# Nanobody edits against an XRE family transcriptional regulator

A methionine on one of the target's helices lies at the heart of this site, touched by several side chains of the starting nanobody. The target is an XRE family transcriptional regulator from Bacillota, possibly a single domain of it. All structures and binding outcomes here come from computer prediction, and none has been measured in an experiment.

Target sequence: MSTVAETVKRILDEQGRTQAWVIEKMNLINPGLHMEKSKFSAIAVGKRKMSSDELLTFCMALEVSPDEFIKKHDREKEVV

Starting nanobody: EVQLVESGGGLVQAGGSLRLSCVASGINLDGNTIAWYRQPPGNERDWVATIHRGLTIYADSVKGRFTVSRDNAKNTLYLQMNSLEPEDTATYYCWDIKLRIWGQGTLVTVSS

The two are predicted to dock like this:
Amino acid sequence: MSTVAETVKRILDEQGRTQAWVIEKMNLINPGLHMEKSKFSAIAVGKRKMSSDELLTFCMALEVSPDEFIKKHDREKEVV
Amino acid sequence: EVQLVESGGGLVQAGGSLRLSCVASGINLDGNTIAWYRQPPGNERDWVATIHRGLTIYADSVKGRFTVSRDNAKNTLYLQMNSLEPEDTATYYCWDIKLRIWGQGTLVTVSS
């Protein structure tokens, strides 16, 4: 089950951003991550777990809410 | 004309608290990604925290002790520092990631 991986790929596709672009932005936002292409690619295919800091930094880089990573069932409770 | 000005530094004993301010002019902090950095004496600048809109992230060394907040009406960013340790002694800077602009810094000295 790689809901995180699917969400990462969906957001990048929707925004037309490459992995290289978002990695660069993440490392400017949080220099302590030291995000790498191989690590990010493994996250994107579901082979590596995305940490809380990596998730938040990704959201800051792409200017999306962390709510994008909440399962659809839980998110539908926000409506109205 | 764009300036970031830090203030609130001083001498504090270990275990104490201090709140720093970063006041911006010429830009609107709300739309920008701003970081706090610190430079211990004789060392390079270390990343402390970053804020973008409602999201914040922190370096491991300060998690649980430091909190970033923002007052949009005053165009001011705050760094609340609790449970201070001598290792927190440094000049603290705010930095706009997009504009690559640093403030002049405010010195924090934590005595044992």

Numbering is sequential along each chain and follows no antibody scheme. The methionine is target Met60, which forms a largely nonpolar patch with Leu28, Ile29, Leu56, Cys59 and Pro66, bordered by the acidic Asp53 and Glu63. The binder covers it mainly with CDR2, joined by Ile97 of CDR3. In the binder's framework, Trp47 rests on target Asn30 and Pro31, while Lys63 forms a salt bridge with target Asp53. Each mutant is compared with the working design, the best found up to that point.

## Methionine in place of Leu55

Binder Leu55, in CDR2, packs against target Cys59, Met60 and Pro66. With methionine there, predicted affinity rises, and this mutant becomes the working design. Met55 keeps those contacts and adds target Leu56, probably because its longer, flexible chain follows the nonpolar surface further. Binder Trp47 also gains a hydrogen bond to the backbone of target Ile29.

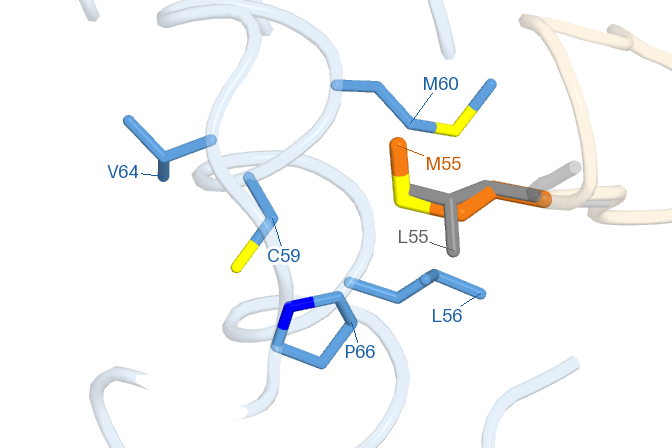
Methionine (orange) in place of binder Leu55 (gray), with target Leu56, Cys59, Met60, Val64 and Pro66 in blue. Here and below, any dashes link polar atoms that lie close in one sampled model; the discussion ignores those that don't recur across predictions.

## Glutamate in place of Trp95, threonine in place of Ile97

In CDR3, Trp95 grazes target Leu28, and Ile97 lies against Leu28 and Ile29. The mutant ranks far worse. Neither new side chain holds a steady contact, and the Trp47 hydrogen bond disappears. Smaller, polar residues likely suit this hydrophobic edge poorly, though the two effects cannot be separated.

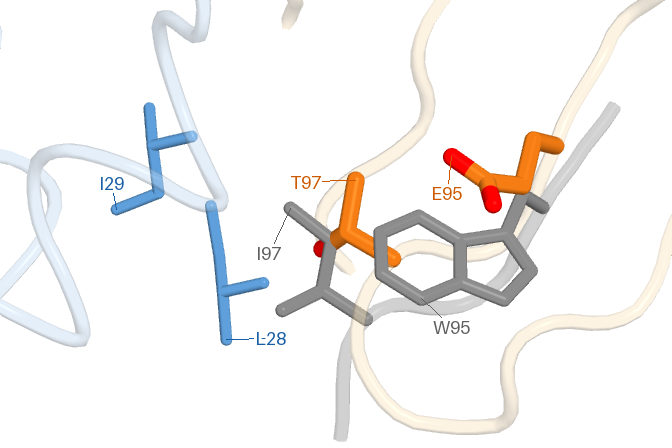
Glutamate and threonine at binder positions 95 and 97, near target Leu28 and Ile29.

## Leucine in place of Ile97

This edit changes only the branching of the side chain that covers target Leu28 and Ile29. Predicted affinity is about the same, so the working design keeps isoleucine. Leu97 retains both contacts and reaches target Lys25, while the Trp47 hydrogen bond is lost. Either aliphatic shape appears to fit.

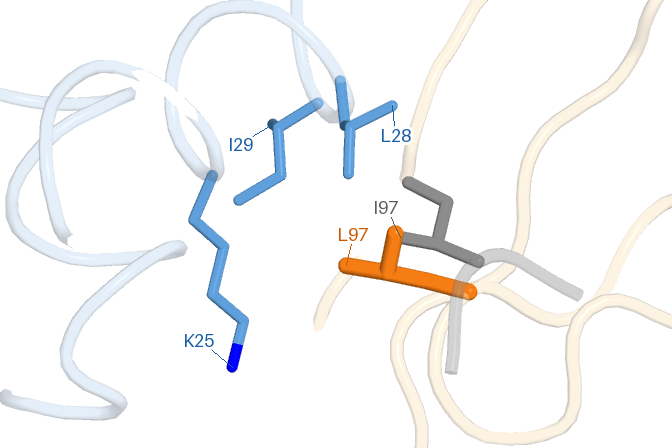
Leucine at binder position 97, with target Lys25, Leu28 and Ile29.

## Serine in place of Thr33, phenylalanine in place of Ile51

Thr33 in CDR1 lightly touches target Ile29, and Ile51 in CDR2 does the same to target Met60. The calculation disfavors the pair. Ser33 loses its contact, and Phe51 makes no more than isoleucine did. Such small differences do little to explain the result.

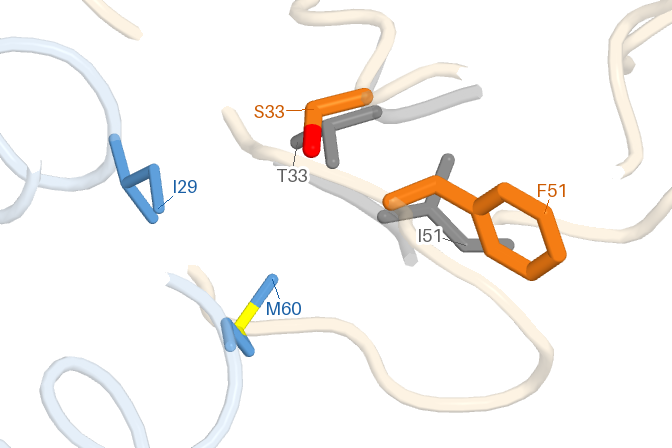
Serine and phenylalanine at binder positions 33 and 51, with target Ile29 and Met60.

## Methionine in place of both Ile57 and Tyr58

Binder Ile57 sits against target Asn30, Leu56 and Met60, while its CDR2 neighbor Tyr58 has no steady contact. Predicted affinity falls sharply. Met57 additionally reaches target Asp53 and Thr57, but binder Lys63 loses its salt bridge and binder His52 leaves target Met60. The longer chain may displace its neighbors, although removing the tyrosine could also matter.

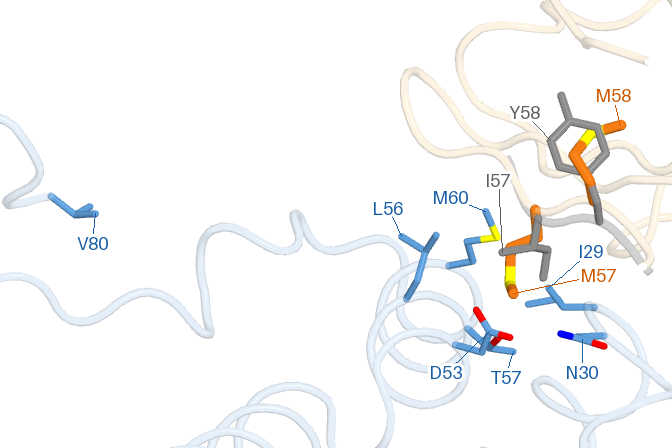
Methionines at binder positions 57 and 58, with target residues including Asn30, Asp53, Leu56 and Met60.

## Arginine in place of Thr56, tyrosine in place of Arg100

Thr56 in CDR2 brushes target Leu56, and Arg100 in CDR3 brushes target Glu24 and Leu28. This mutant ranks worse. Both replacements remain peripheral. Binder Lys98 gains a salt bridge with target Glu63, but Thr50 stops packing on target Met60 and the Trp47 hydrogen bond goes. The new ion pair apparently does not offset these central losses.

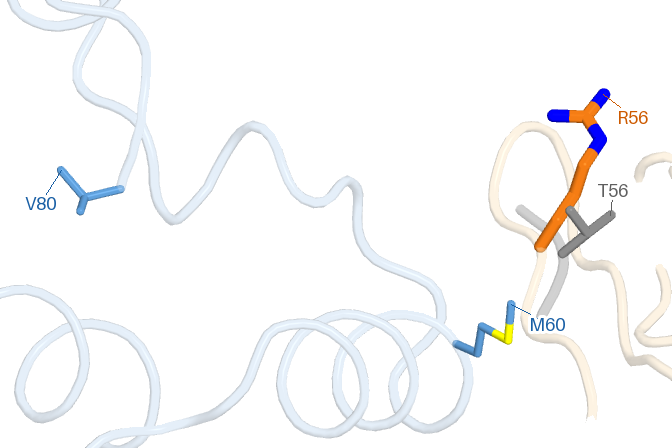
Arginine at binder position 56, with target Met60 and Val80.

## Alanine in place of both Thr50 and Tyr58

Thr50 in CDR2 hydrogen-bonds to the backbone of target Ile29 and packs on Ile29 and Met60; Tyr58 has no lasting contact. Predicted affinity falls. Ala50 lacks the hydrogen bond and only skims those residues, although binder Thr33 now leans on Ile29. Losing threonine's hydroxyl and methyl groups is a plausible cause, with the second edit's share unknown.

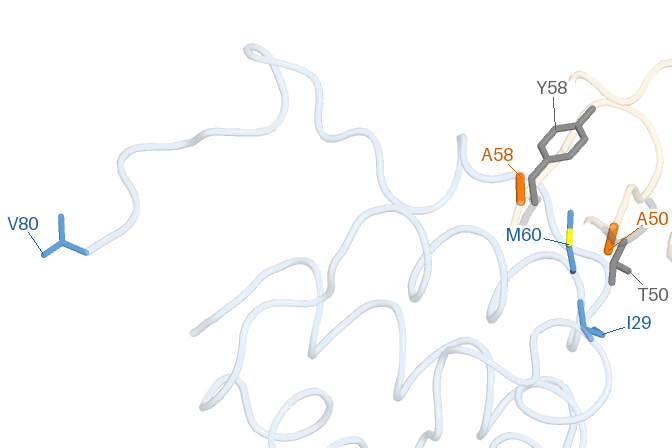
Alanines at binder positions 50 and 58, with target Ile29, Met60 and Val80.

## Leucine in place of Tyr58, proline in place of Arg100

Binder Tyr58 does not engage the target, and Arg100 only grazes target Glu24 and Leu28. The mutant is disfavored by the calculation. Neither new residue makes a steady contact, and binder Asp60 sits near the like-charged target Asp53. The cost may lie partly within the nanobody, since proline restricts the backbone and Tyr58 could support CDR2.

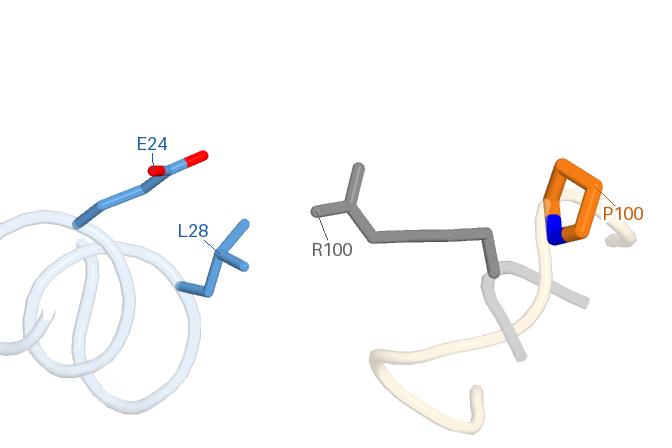
Proline at binder position 100, with target Glu24 and Leu28.

## Serine in place of Thr33, methionine in place of Thr50

Both binder threonines meet target Ile29: Thr33 lightly, and Thr50 through packing and its hydrogen bond. The mutant ranks far worse. No reliable complex is predicted, so new contacts cannot be assigned. Methionine is bulkier and has no hydroxyl, which may make it a poor fit at position 50, but it is not tested alone.

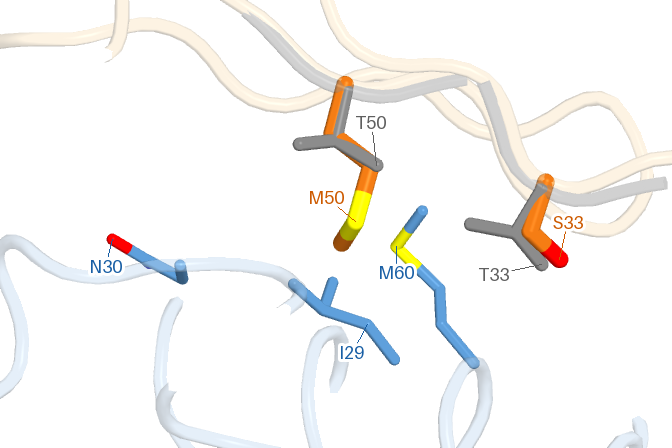
Serine and methionine at binder positions 33 and 50, laid onto the working design's pose beside target Ile29, Asn30 and Met60.

## Tyrosine in place of Met55

Binder Met55 spans target Leu56, Cys59, Met60 and Pro66. Tyrosine lowers predicted affinity. It keeps Leu56 and Pro66 but loses Cys59 and Met60, and binder Thr50 also stops packing on Met60. A rigid ring probably cannot settle into this surface as an aliphatic chain does.

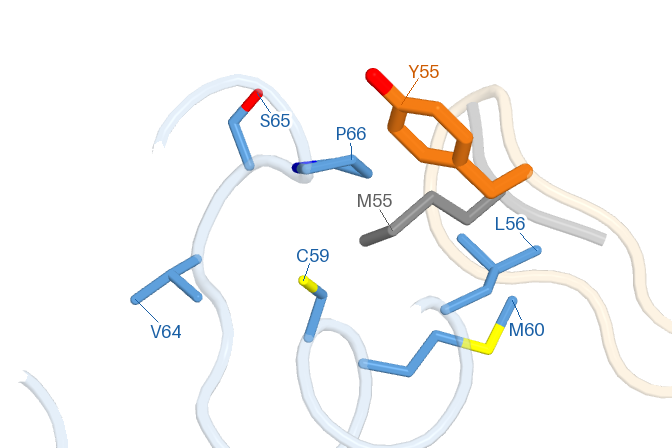
Tyrosine at binder position 55, with target residues including Leu56, Cys59, Met60 and Pro66.

## Isoleucine in place of Thr56, valine in place of Ile57

Binder Thr56 has a glancing contact with target Leu56, and Ile57 packs on target Asn30, Leu56 and Met60. The calculation favors this mutant, and both edits enter the working design. The new residues touch the same partners, so contacts do not explain the gain. Valine may fit a tight space more easily, or isoleucine may steady the binder's strand.

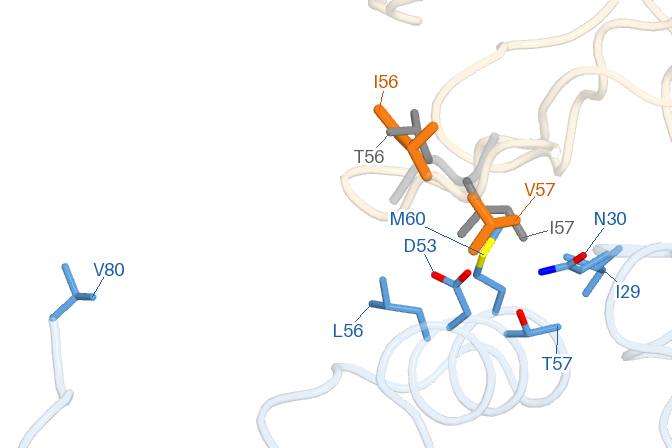
Isoleucine and valine at binder positions 56 and 57, with target residues including Asn30, Leu56 and Met60.

## Isoleucine in place of Thr33, lysine in place of Arg100

Binder Thr33 and Arg100 make marginal contacts with target Ile29 and Leu28, respectively. The ranking hardly moves, and neither edit is kept. Ile33 packs on Ile29, while Lys100 has no steady partner. Binder Thr50 and His52 lose contact with target Met60 and Glu63, respectively, which may cancel any benefit.

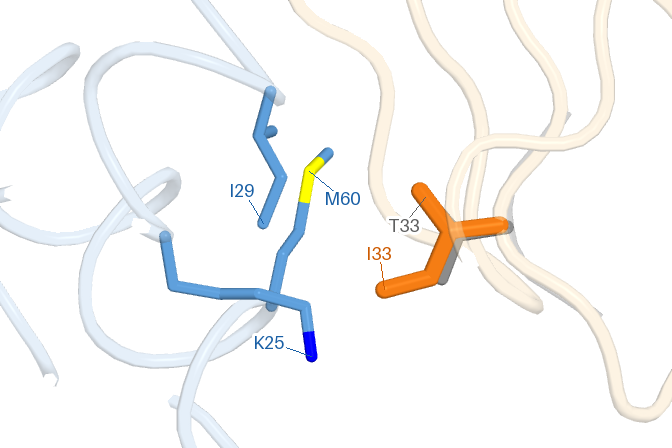
Isoleucine at binder position 33, with target Lys25, Ile29 and Met60.

## Isoleucine in place of Thr33, aspartate in place of Gly54

Binder Thr33 grazes target Ile29, and Gly54 in CDR2 has no stable contact. Predicted affinity is essentially unchanged, and the working design stands. Ile33 again packs on Ile29, while Asp54 finds no partner. Extra packing from position 33 seems to add little.

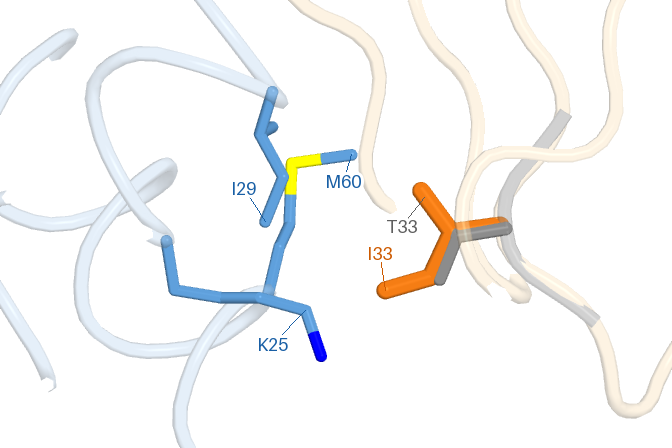
Isoleucine at binder position 33 in the mutant carrying Asp54, with target Lys25, Ile29 and Met60.

## Glycine in place of Ile97, lysine in place of Arg100

Binder Ile97 covers target Leu28 and Ile29, and Arg100 skims Leu28. Predicted affinity drops steeply. Gly97 holds no contact, although binder Trp95 now packs on Leu28 and Lys100 still skims it. Since Lys100 was tolerated in an earlier pair, the missing hydrophobic side chain at 97 is the likelier cause.

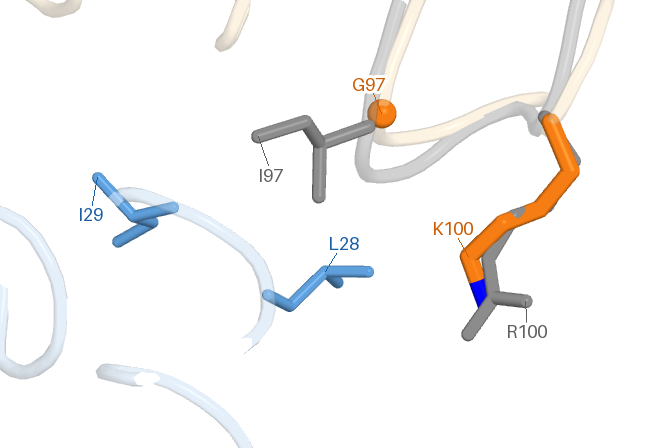
Glycine and lysine at binder positions 97 and 100, with target Leu28 and Ile29.

## Histidine in place of Arg53, aspartate in place of Gly54

Neither of these CDR2 residues steadily touches the target. The mutant ranks about level with the working design and is not adopted. The replacements also make no lasting contact, which probably explains why the shift in charge matters so little.

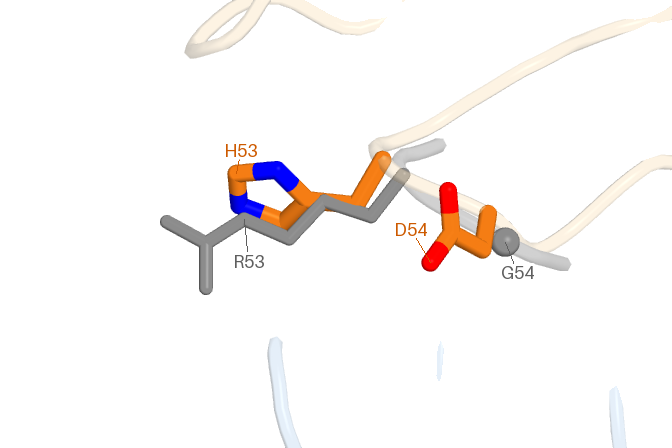
Histidine and aspartate at binder positions 53 and 54, with no target residue close enough to draw.

## Serine in place of Thr50, phenylalanine in place of Val57

Binder Thr50 engages target Ile29 and Met60, and Val57 meets target Asn30, Leu56 and Met60. The calculation strongly disfavors the mutant and yields no dependable binding pose. Serine keeps a hydroxyl but gives up a methyl group, while phenylalanine may be too large for its space. Either or both could be responsible.

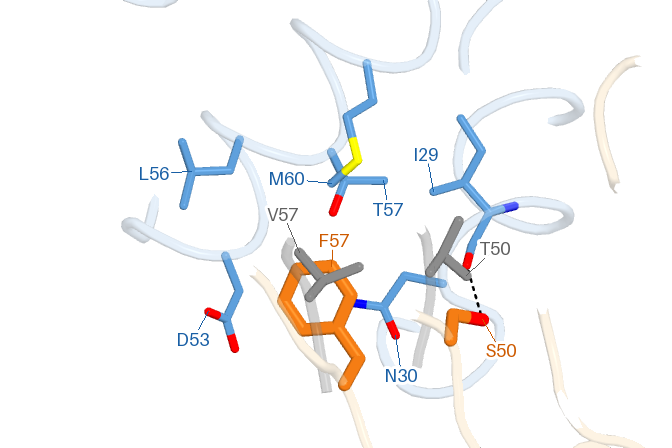
Serine and phenylalanine at binder positions 50 and 57, with target residues including Ile29, Asn30, Leu56 and Met60.

## Valine in place of Thr33, glutamate in place of Val57

Binder Thr33 lies at the fringe of target Ile29, while Val57 rests on target Asn30, Leu56 and Met60. The pair ranks far worse. Val33 remains marginal. Glu57 hydrogen-bonds to target Thr57 but leaves Asn30 and approaches target Asp53, and binder Thr50 loses its packing on Met60. Charge repulsion and a carboxylate against nonpolar residues likely outweigh the new bond.

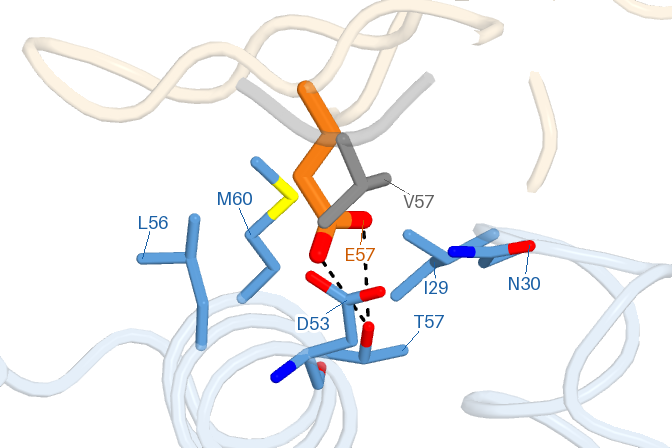
Glutamate at binder position 57, with target residues including Asp53, Leu56, Thr57 and Met60.

## Leucine in place of both His52 and Ile97

His52 in CDR2 packs on target Met60 and Glu63, and Ile97 on target Leu28 and Ile29. Predicted affinity rises, and the working design takes both edits. Leu52 keeps histidine's partners, and Leu97 again adds target Lys25. Leu97 alone was neutral in an earlier background, which suggests that the gain comes from a more hydrophobic neighbor for Met60, though Leu52 is not tested alone.

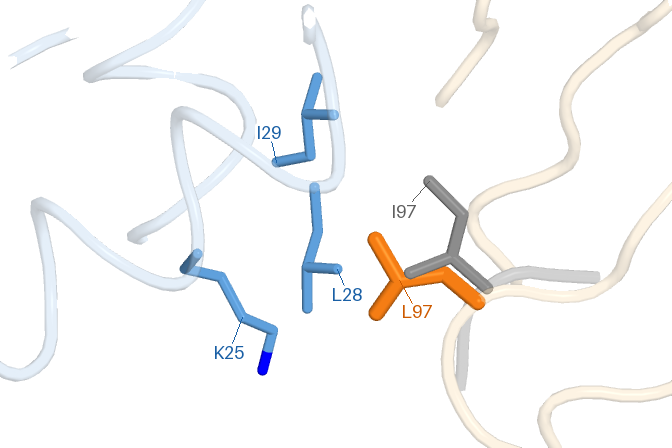
Leucine at binder position 97, with target Lys25, Leu28 and Ile29.

## The resulting design and what the target wants

The best design overall carries Leu52, Met55, Ile56, Val57 and Leu97. It ranks far better than the start, and its interface is predicted with confidence.

Final nanobody: EVQLVESGGGLVQAGGSLRLSCVASGINLDGNTIAWYRQPPGNERDWVATILRGMIVYADSVKGRFTVSRDNAKNTLYLQMNSLEPEDTATYYCWDLKLRIWGQGTLVTVSS

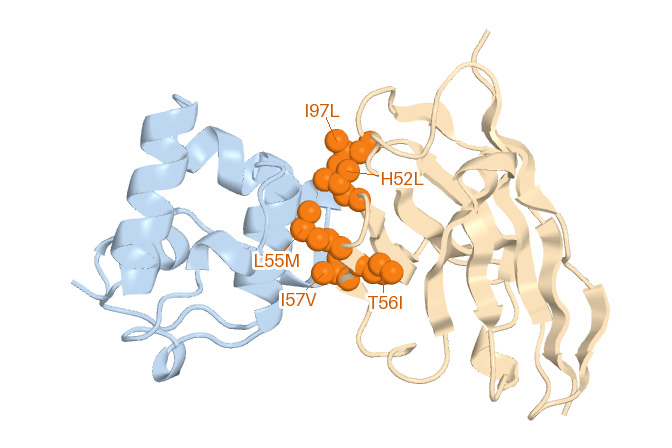
The final complex, with the target pale blue, the binder pale orange and side chains that differ from the start as orange spheres.

The predictions favor closely fitted aliphatic side chains around target Met60 and Ile29. In the binder, that means flexible methionine at 55, a compact branched residue such as valine at 57, leucine or isoleucine at 97, and probably leucine at 52. Threonine is preferred at 50, where it combines packing with a backbone hydrogen bond. Framework Trp47 and the salt bridge from Lys63 to target Asp53 complete the interface, while binder positions 53 and 54 appear tolerant.

The calculation disfavors tyrosine at 55 and mutants with long, aromatic or acidic residues at 57, small or polar residues at 97, or replacements for Thr50 or Tyr58. Most of this evidence comes from paired edits, so individual effects remain uncertain. Added contacts at the rim bring no predicted gain when packing on target Met60 is lost.